Side-chain changes in a minibinder against a bacterial anti-sigma factor antagonist

A helical methionine, with leucines to one side and charged residues to the other, marked the binding site on the target, a bacterial anti-sigma factor antagonist. The structures and binding effects described here were computed rather than measured, and are at best plausible estimates.

Target sequence: MERGNQGAVRVLALDGYLDAHTAPHFENAIQEEMQGGNLNMVADCGRLTYISSAGLGVFMSFIEEIRDAGGDIKLAAISPKVYQVFEVLGFPALFDILDTVEAAAAKFAEGGRKEF

Starting sequence of the 72-residue binder: SLRRFLIKLVKRIMMGKSPEEQIREIIKEIPVEELKRMHEEALKYVPLSEFLRKLIELYVKLAEEEIKRESQ

Computed backbone of the complex, before any changes:
């Protein structure tokens, strides 16, 4: 899984399929970021072509803990096809979903956070 | 908040648990003043999906019952 930054925000790039076989890789990436103190993440879905219930479950498994710690996972660049899957469980009401990684990362600044 | 409540509820439903049973369990842990505020928020919420619409309708019904129970 490719990882990067958009300023102080960590970007986790999803590629291809997020399903029961690949979900552990995404889980590990989120855990590693949290262990490193990085609580502000964007899931870049620009190359994501398929997501299963197991993939949706990764988001649900971590979001409470991350938000309780003052962070968030935001989603970006979801294709219309994949967005329909997110819609089934009401993810657009549960998560911040934006058109671009840049826009999603910018949403963290609205909380009044300062950069050093 | 309603968003935080829905996260907890949807997660439990994805684990195969009963929506009604889970709403009742979660509601009992919410102070009545917060439950009243969440109830007002839920009445104003316009769900974008049928799944959320049904969950919100069930939550509104059960929250009203709990608020009445606490006022007696």
């Amino acid at each position: 899984m490719e990882r990067g930054n958009q300023g102080a925000v960590r970007v986790l790039a999803l590629d291809g399929y997020l399903d029961a076989h690949t979900a552990p890789h995404f889980e590990n990436a989120i855990q590693e970021e949290m262990q490193g103190g990085n609580l502000n993440m964007v899931a870049d879905c620009g190359r994501l072509t398929y997501i299963s219930s197991a993939g949706l479950g990764v988001f649900m498994s971590f979001i409470e803990e991350i938000r309780d710690a003052g962070g968030d996972i935001k989603l970006a660049a979801i294709s219309p096809k994949v967005y329909q899957v997110f819609e089934v469980l009401g993810f657009p009401a549960l998560f911040d979903i934006l058109d671009t990684v840049e826009a999603a990362a910018a949403k963290f600044a609205e909380g009044g956070r300062k950069e050093f | 908040s309603l968003r935080r409540f829905l996260i907890k509820l949807v997660k439990r439903i994805m684990m195969g648990k009963s929506p009604e049973e889970q709403i009742r369990e979660i509601i009992k842990e919410i102070p009545v003043e917060e439950l009243k505020r969440m109830h007002e928020e839920a009445l104003k919420y316009v769900p974008l999906s049928e799944f959320l619409r049904k969950l919100i309708e069930l939550y509104v019904k059960l929250a009203e019952e709990e608020i009445k129970r606490e006022s007696q």

At the start, the binder's first helix laid Ile7, Val10, Lys11 and Met14 against that methionine, target Met60. Binder Arg3 and Arg4 formed salt bridges with target Asp96 and Asp68, respectively, while Phe51 and Leu52 of its fourth helix covered the target from Val88 to Gly90. Each mutant was made from, and compared with, the best design so far, called the current lead.

Mutant 1. According to the structural model, changing leucine 48 to serine increased binding. This binder loop position had made no steady contact, whereas serine grazed target Glu87, and a small polar group probably suited that acidic neighbor better. Although binder Ile7 lost contact with target Ile63, the mutant became the current lead.

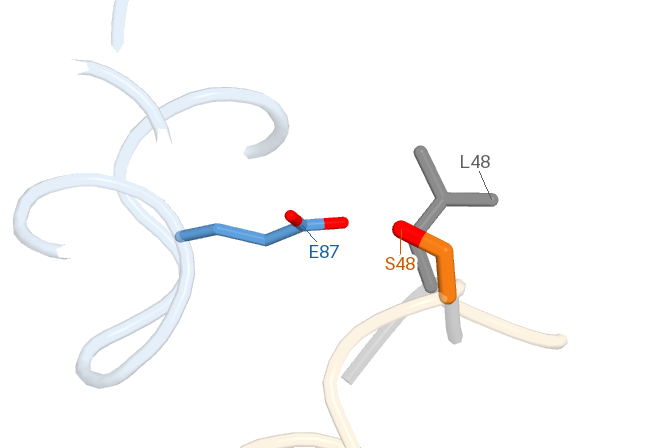
Leucine 48 to serine beside target Glu87, with the old side chain gray, the new one orange and the target residue blue. Dashes in these pictures mark polar contacts in a single prediction; the text goes by what most predictions agree on, which may be fewer bonds.

Mutant 2. The change modeled next was isoleucine 7 to valine, and it appeared to enhance binding. The shorter side chain gave up target Met60 but stayed against Glu64 and Leu94. Binder Lys11 gained a salt bridge to target Glu64, which may have outweighed the loss of a hydrogen bond from binder Arg3 to the backbone of target Ala93. Valine was carried forward.

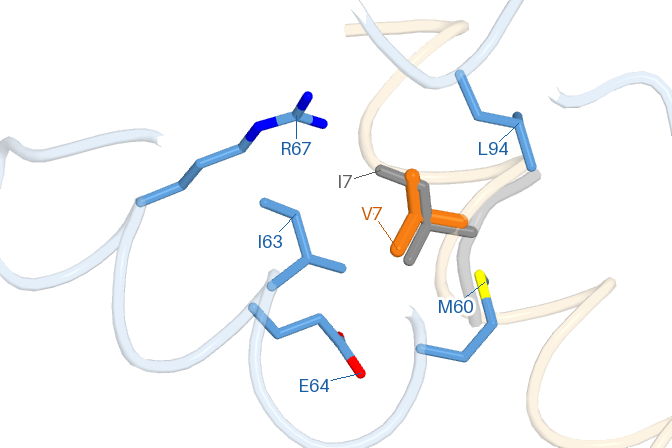
Isoleucine 7 to valine, with target Met60, Glu64 and Leu94.

Mutant 3. With methionine 14 changed to valine, the complex was predicted to form far less readily. Methionine had reached into a hydrophobic patch of target Leu56, Met60 and Leu89. Valine only brushed Leu89 and was apparently too short to fill the space, so methionine stayed.

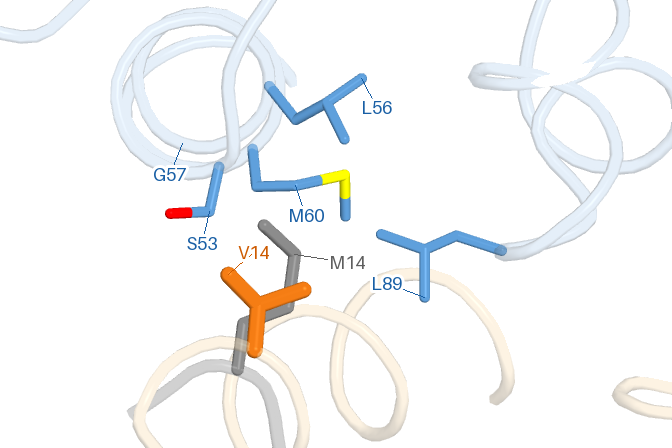
Methionine 14 to valine, with target Leu56, Met60 and Leu89.

Mutant 4. Valine 7 to leucine drew a computed call of far worse. Leucine kept target Leu94 and traded Glu64 for Met60, while binder Lys8 and Lys11 lost their salt bridges to target Glu64. Its larger, differently branched side chain probably disturbed these charge pairs, and valine was retained.

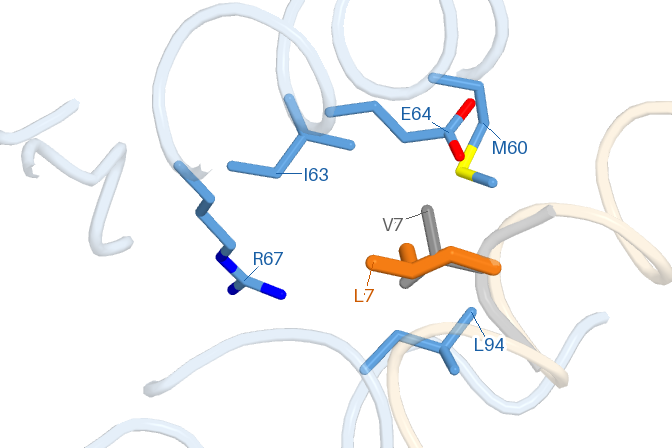
Valine 7 to leucine, with target Met60, Glu64 and Leu94.

Mutant 5. The glutamate 41 to aspartate mutant, set against the current lead, was predicted to be a roughly equivalent binder. Glutamate, in the third helix, had no steady partner. Aspartate met target Phe116, and binder Ser1 gained a hydrogen bond to target Glu115. These additions at the target's tail brought no evident benefit, and the change was dropped.

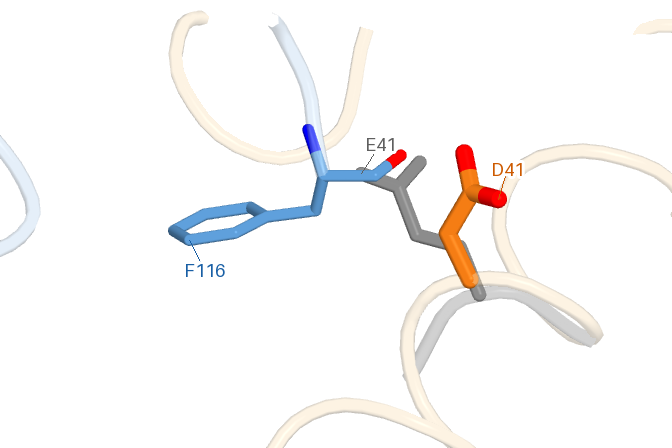
Glutamate 41 to aspartate, with target Phe116.

Mutant 6. For valine 7 to histidine, predicted binding was far lower. The binder could not be placed with confidence, so its new contacts were unknown. A bulky, polar ring plausibly fitted poorly where valine had rested against target Glu64 and Leu94. The current lead stood.

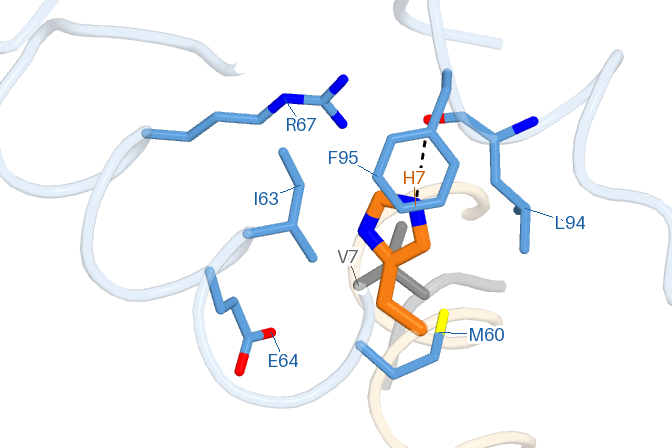
Valine 7 to histidine, with target Met60, Glu64 and Leu94.

Mutant 7. According to the model, changing phenylalanine 51 to valine decreased binding. The ring had rested on target Leu89, whereas valine only skimmed Val88, suggesting that this fourth-helix position needed greater hydrophobic reach. Binder Lys11 also lost its bridge to target Glu64. Phenylalanine was kept.

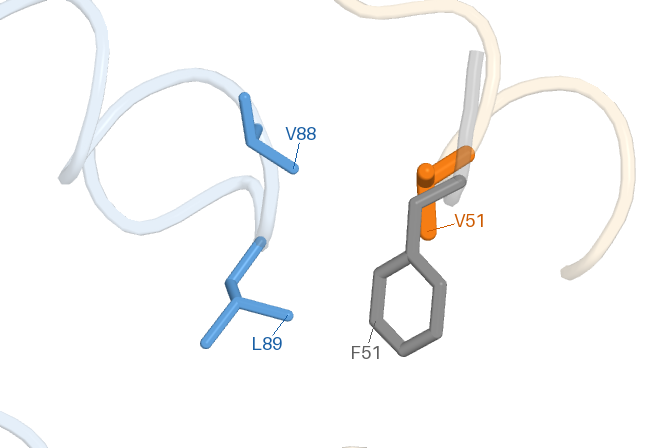
Phenylalanine 51 to valine, with target Val88 and Leu89.

Mutant 8. When leucine 6 to phenylalanine was modeled, it appeared to leave binding about the same. This first-helix position exchanged a glancing contact with target Leu94 for packing against Phe116, and binder Phe51 gained target Val88. However, binder Lys11 lost its salt bridge and binder Leu52 left target Gly90. Gains and losses may have canceled, and the change was not adopted.

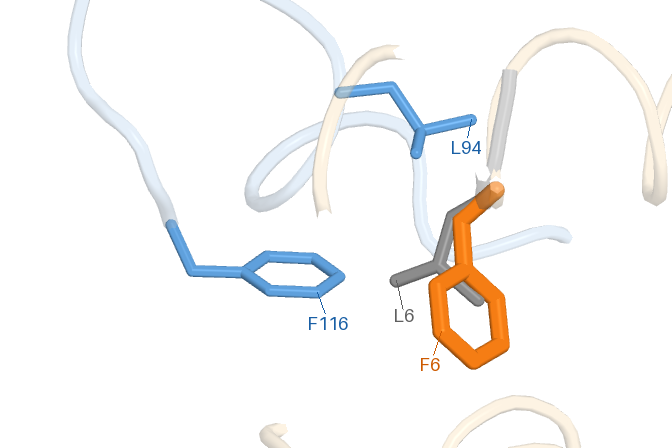
Leucine 6 to phenylalanine, with target Leu94 and Phe116.

Mutant 9. With leucine 2 changed to arginine, methionine 14 to leucine and serine 48 to aspartate, the complex was expected to form far less readily. Position 2 had no steady contact before or after, and Leu14 kept methionine's partners. Asp48 lost the light contact with target Glu87, perhaps through charge repulsion. No single change could be blamed, and all were discarded.

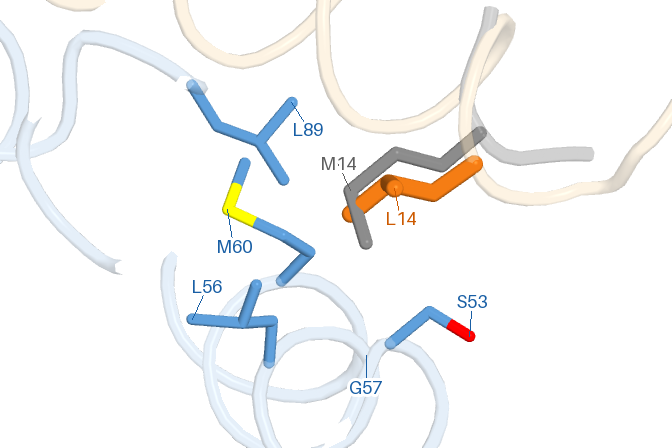
Methionine 14 to leucine, with target Leu56, Met60 and Leu89.

Mutant 10. Arginine 3 to lysine, methionine 14 to tyrosine and glutamate 41 to tryptophan together drew a computed call of far worse. Binder Arg3 had lain against target Leu94 and paired with Asp96, despite the nearby positive charge of target Arg67, and binder Met14 had occupied the hydrophobic patch. The mutant gave no reliable bound structure, so contacts could not identify the cause. None of the changes was kept.

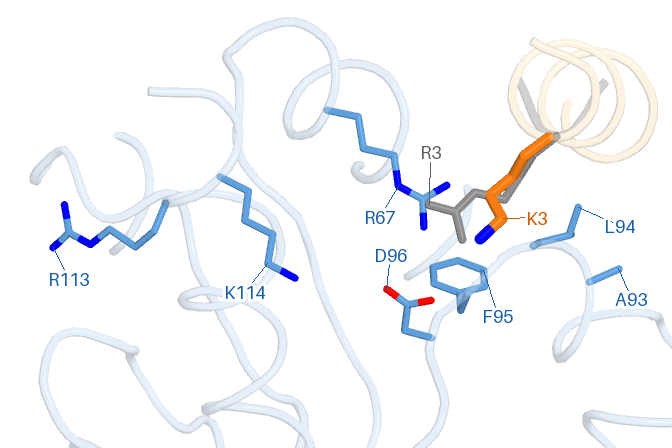
Arginine 3 to lysine, with target Arg67, Leu94 and Asp96.

Mutant 11. The serine 48 to tyrosine mutant, set against the current lead, was a far weaker binder in the prediction. Tyrosine lost serine's light touch on target Glu87 and found no steady partner. As with the original leucine, a large side chain seemed ill suited to this loop, and serine remained.

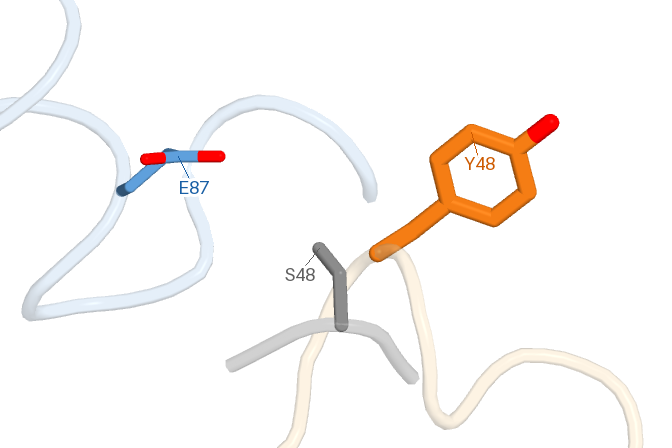
Serine 48 to tyrosine, with target Glu87.

Mutant 12. For lysine 11 to alanine, computed binding was much lower. Alanine still lay against target Met60 but could not pair with Glu64, and binder Lys8 lost its bridge to that residue too. Since mutant 8 had tolerated losing the Lys11 bridge, the combined loss or the shorter side chain probably mattered here. Lysine was retained.

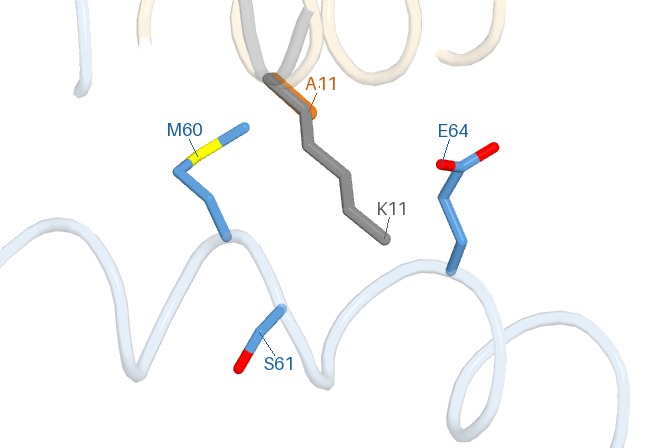
Lysine 11 to alanine, with target Met60, Ser61 and Glu64.

Mutant 13. According to the model, changing isoleucine 26 to leucine, glutamate 41 to methionine and tyrosine 45 to phenylalanine increased binding. Position 26, in the second helix, had no steady contact in either form, while Met41 newly reached target Phe116. In the binder loop, Tyr45 had only grazed target Ala93, but Phe45 settled against both Ala93 and Phe116. A larger nonpolar contact was a likely explanation, although the contributions were not separated. All three changes entered the current lead.

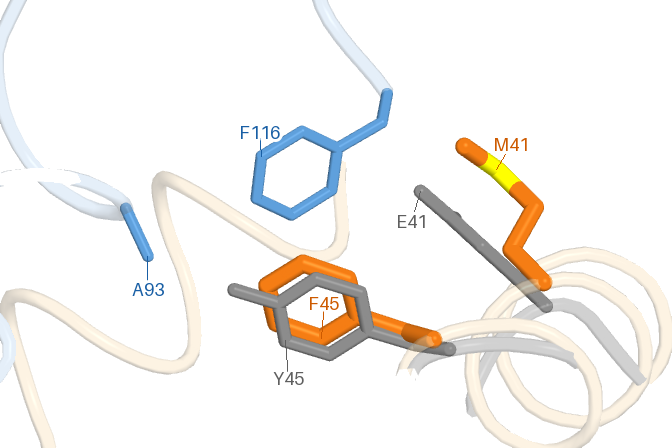
Tyrosine 45 to phenylalanine and glutamate 41 to methionine, with target Ala93 and Phe116.

Mutant 14. Methionine 15 to phenylalanine, valine 32 to proline and serine 48 to leucine were modeled together, and they appeared to impair binding severely. Binder position 15 gained a contact with target Gly57, but Leu48 lost the hydrogen bond that serine now made to target Glu87, and binder Phe45 left target Ala93. Position 32 had no steady target contact either way, though proline might have strained the third helix. The causes remained entangled, and the mutant was set aside.

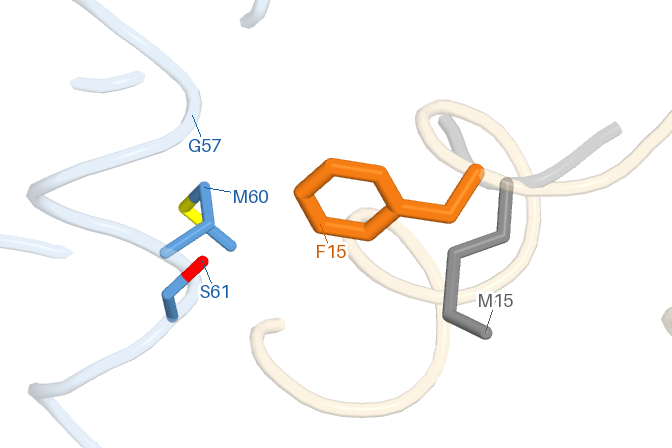
Methionine 15 to phenylalanine, with target Gly57, Met60 and Ser61.

Mutant 15. With phenylalanine 45 changed to leucine, the complex was predicted to form about as readily. Leucine held target Phe116 but not Ala93, and binder Lys8 lost its salt bridge. An aromatic ring thus seemed dispensable here, although the current lead kept phenylalanine.

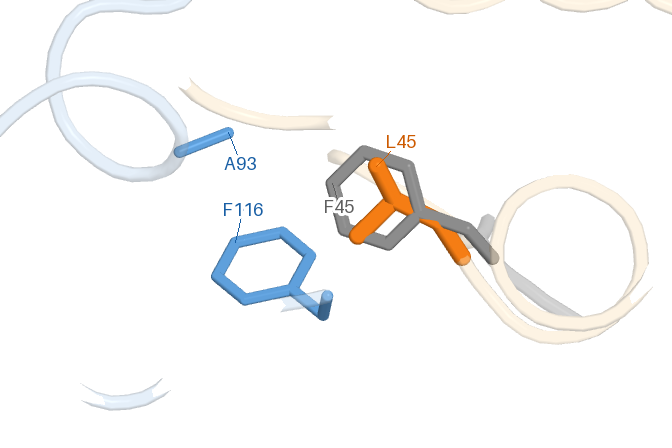
Phenylalanine 45 to leucine, with target Ala93 and Phe116.

Mutant 16. Lysine 8 to arginine drew a computed call of no real difference. Arginine preserved the salt bridge from the first helix to target Glu64 and also leaned against that residue, while binder Leu6 reached target Phe116. Either positive side chain apparently served, and lysine stayed.

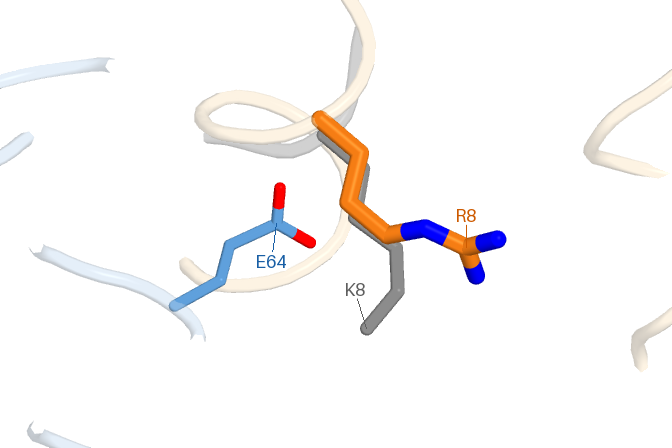
Lysine 8 to arginine, with target Glu64.

Mutant 17. The mutant combining lysine 8 to leucine, lysine 11 to asparagine and phenylalanine 51 to tyrosine was predicted to bind far more weakly than the current lead. The new residues touched target Glu64, Met60 and Leu89, respectively, but the lysine salt bridges were gone. A new bridge from binder Arg4 to target Glu64 did not rescue it. Lost charge pairing was a plausible cause, though the tyrosine could also have contributed. The changes were rejected.

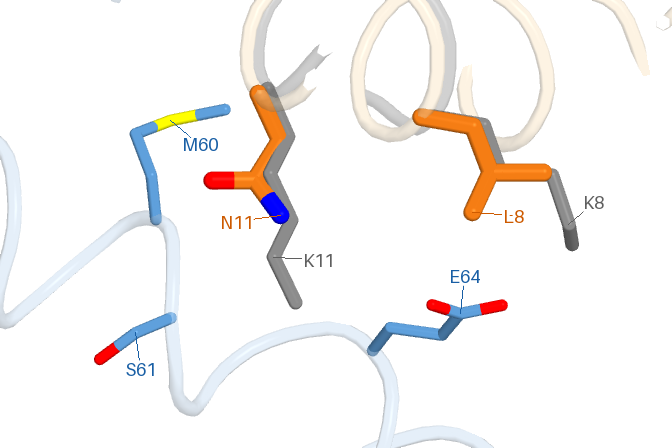
Lysine 11 to asparagine and lysine 8 to leucine, with target Met60, Ser61 and Glu64.

The best design overall was mutant 13, which carried Val7, Leu26, Met41, Phe45 and Ser48 and was predicted to bind far better than the start.

Final sequence: SLRRFLVKLVKRIMMGKSPEEQIRELIKEIPVEELKRMHEMALKFVPSSEFLRKLIELYVKLAEEEIKRESQ

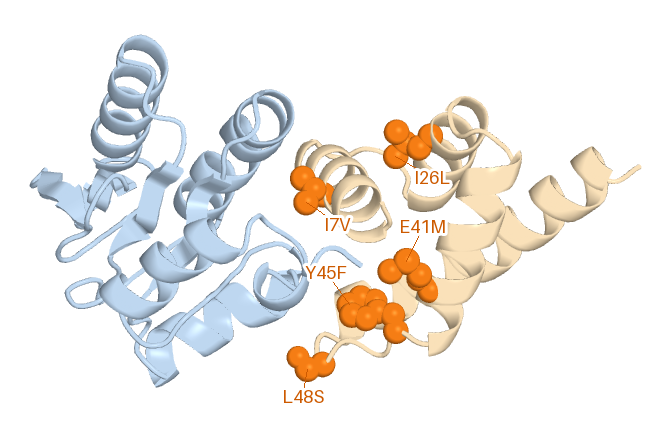
The final complex, with the target pale blue, the binder pale orange and side chains that differ from the start as orange spheres.

The predictions favored a binder whose first helix combined hydrophobic packing with charge pairing. Long, flexible Met14 covered target Leu56, Met60 and Leu89, while compact Val7 and the unvaried Val10 met target Leu94. Positive side chains at binder positions 8 and 11 paired with target Glu64. Binder Arg3 and Arg4 bridged to target Asp96 and Asp68, though neither was tested alone. Beyond that helix, the predictions favored a large hydrophobic residue at 51 against target Leu89, a small hydrogen-bonding residue at 48 beside target Glu87 and, less certainly, nonpolar residues at 41 and 45 around target Phe116. They disfavored leucine or histidine at binder position 7, shortening 14 or 51 to valine, bulk at 48, and stripping target Glu64 of both its lysine partners.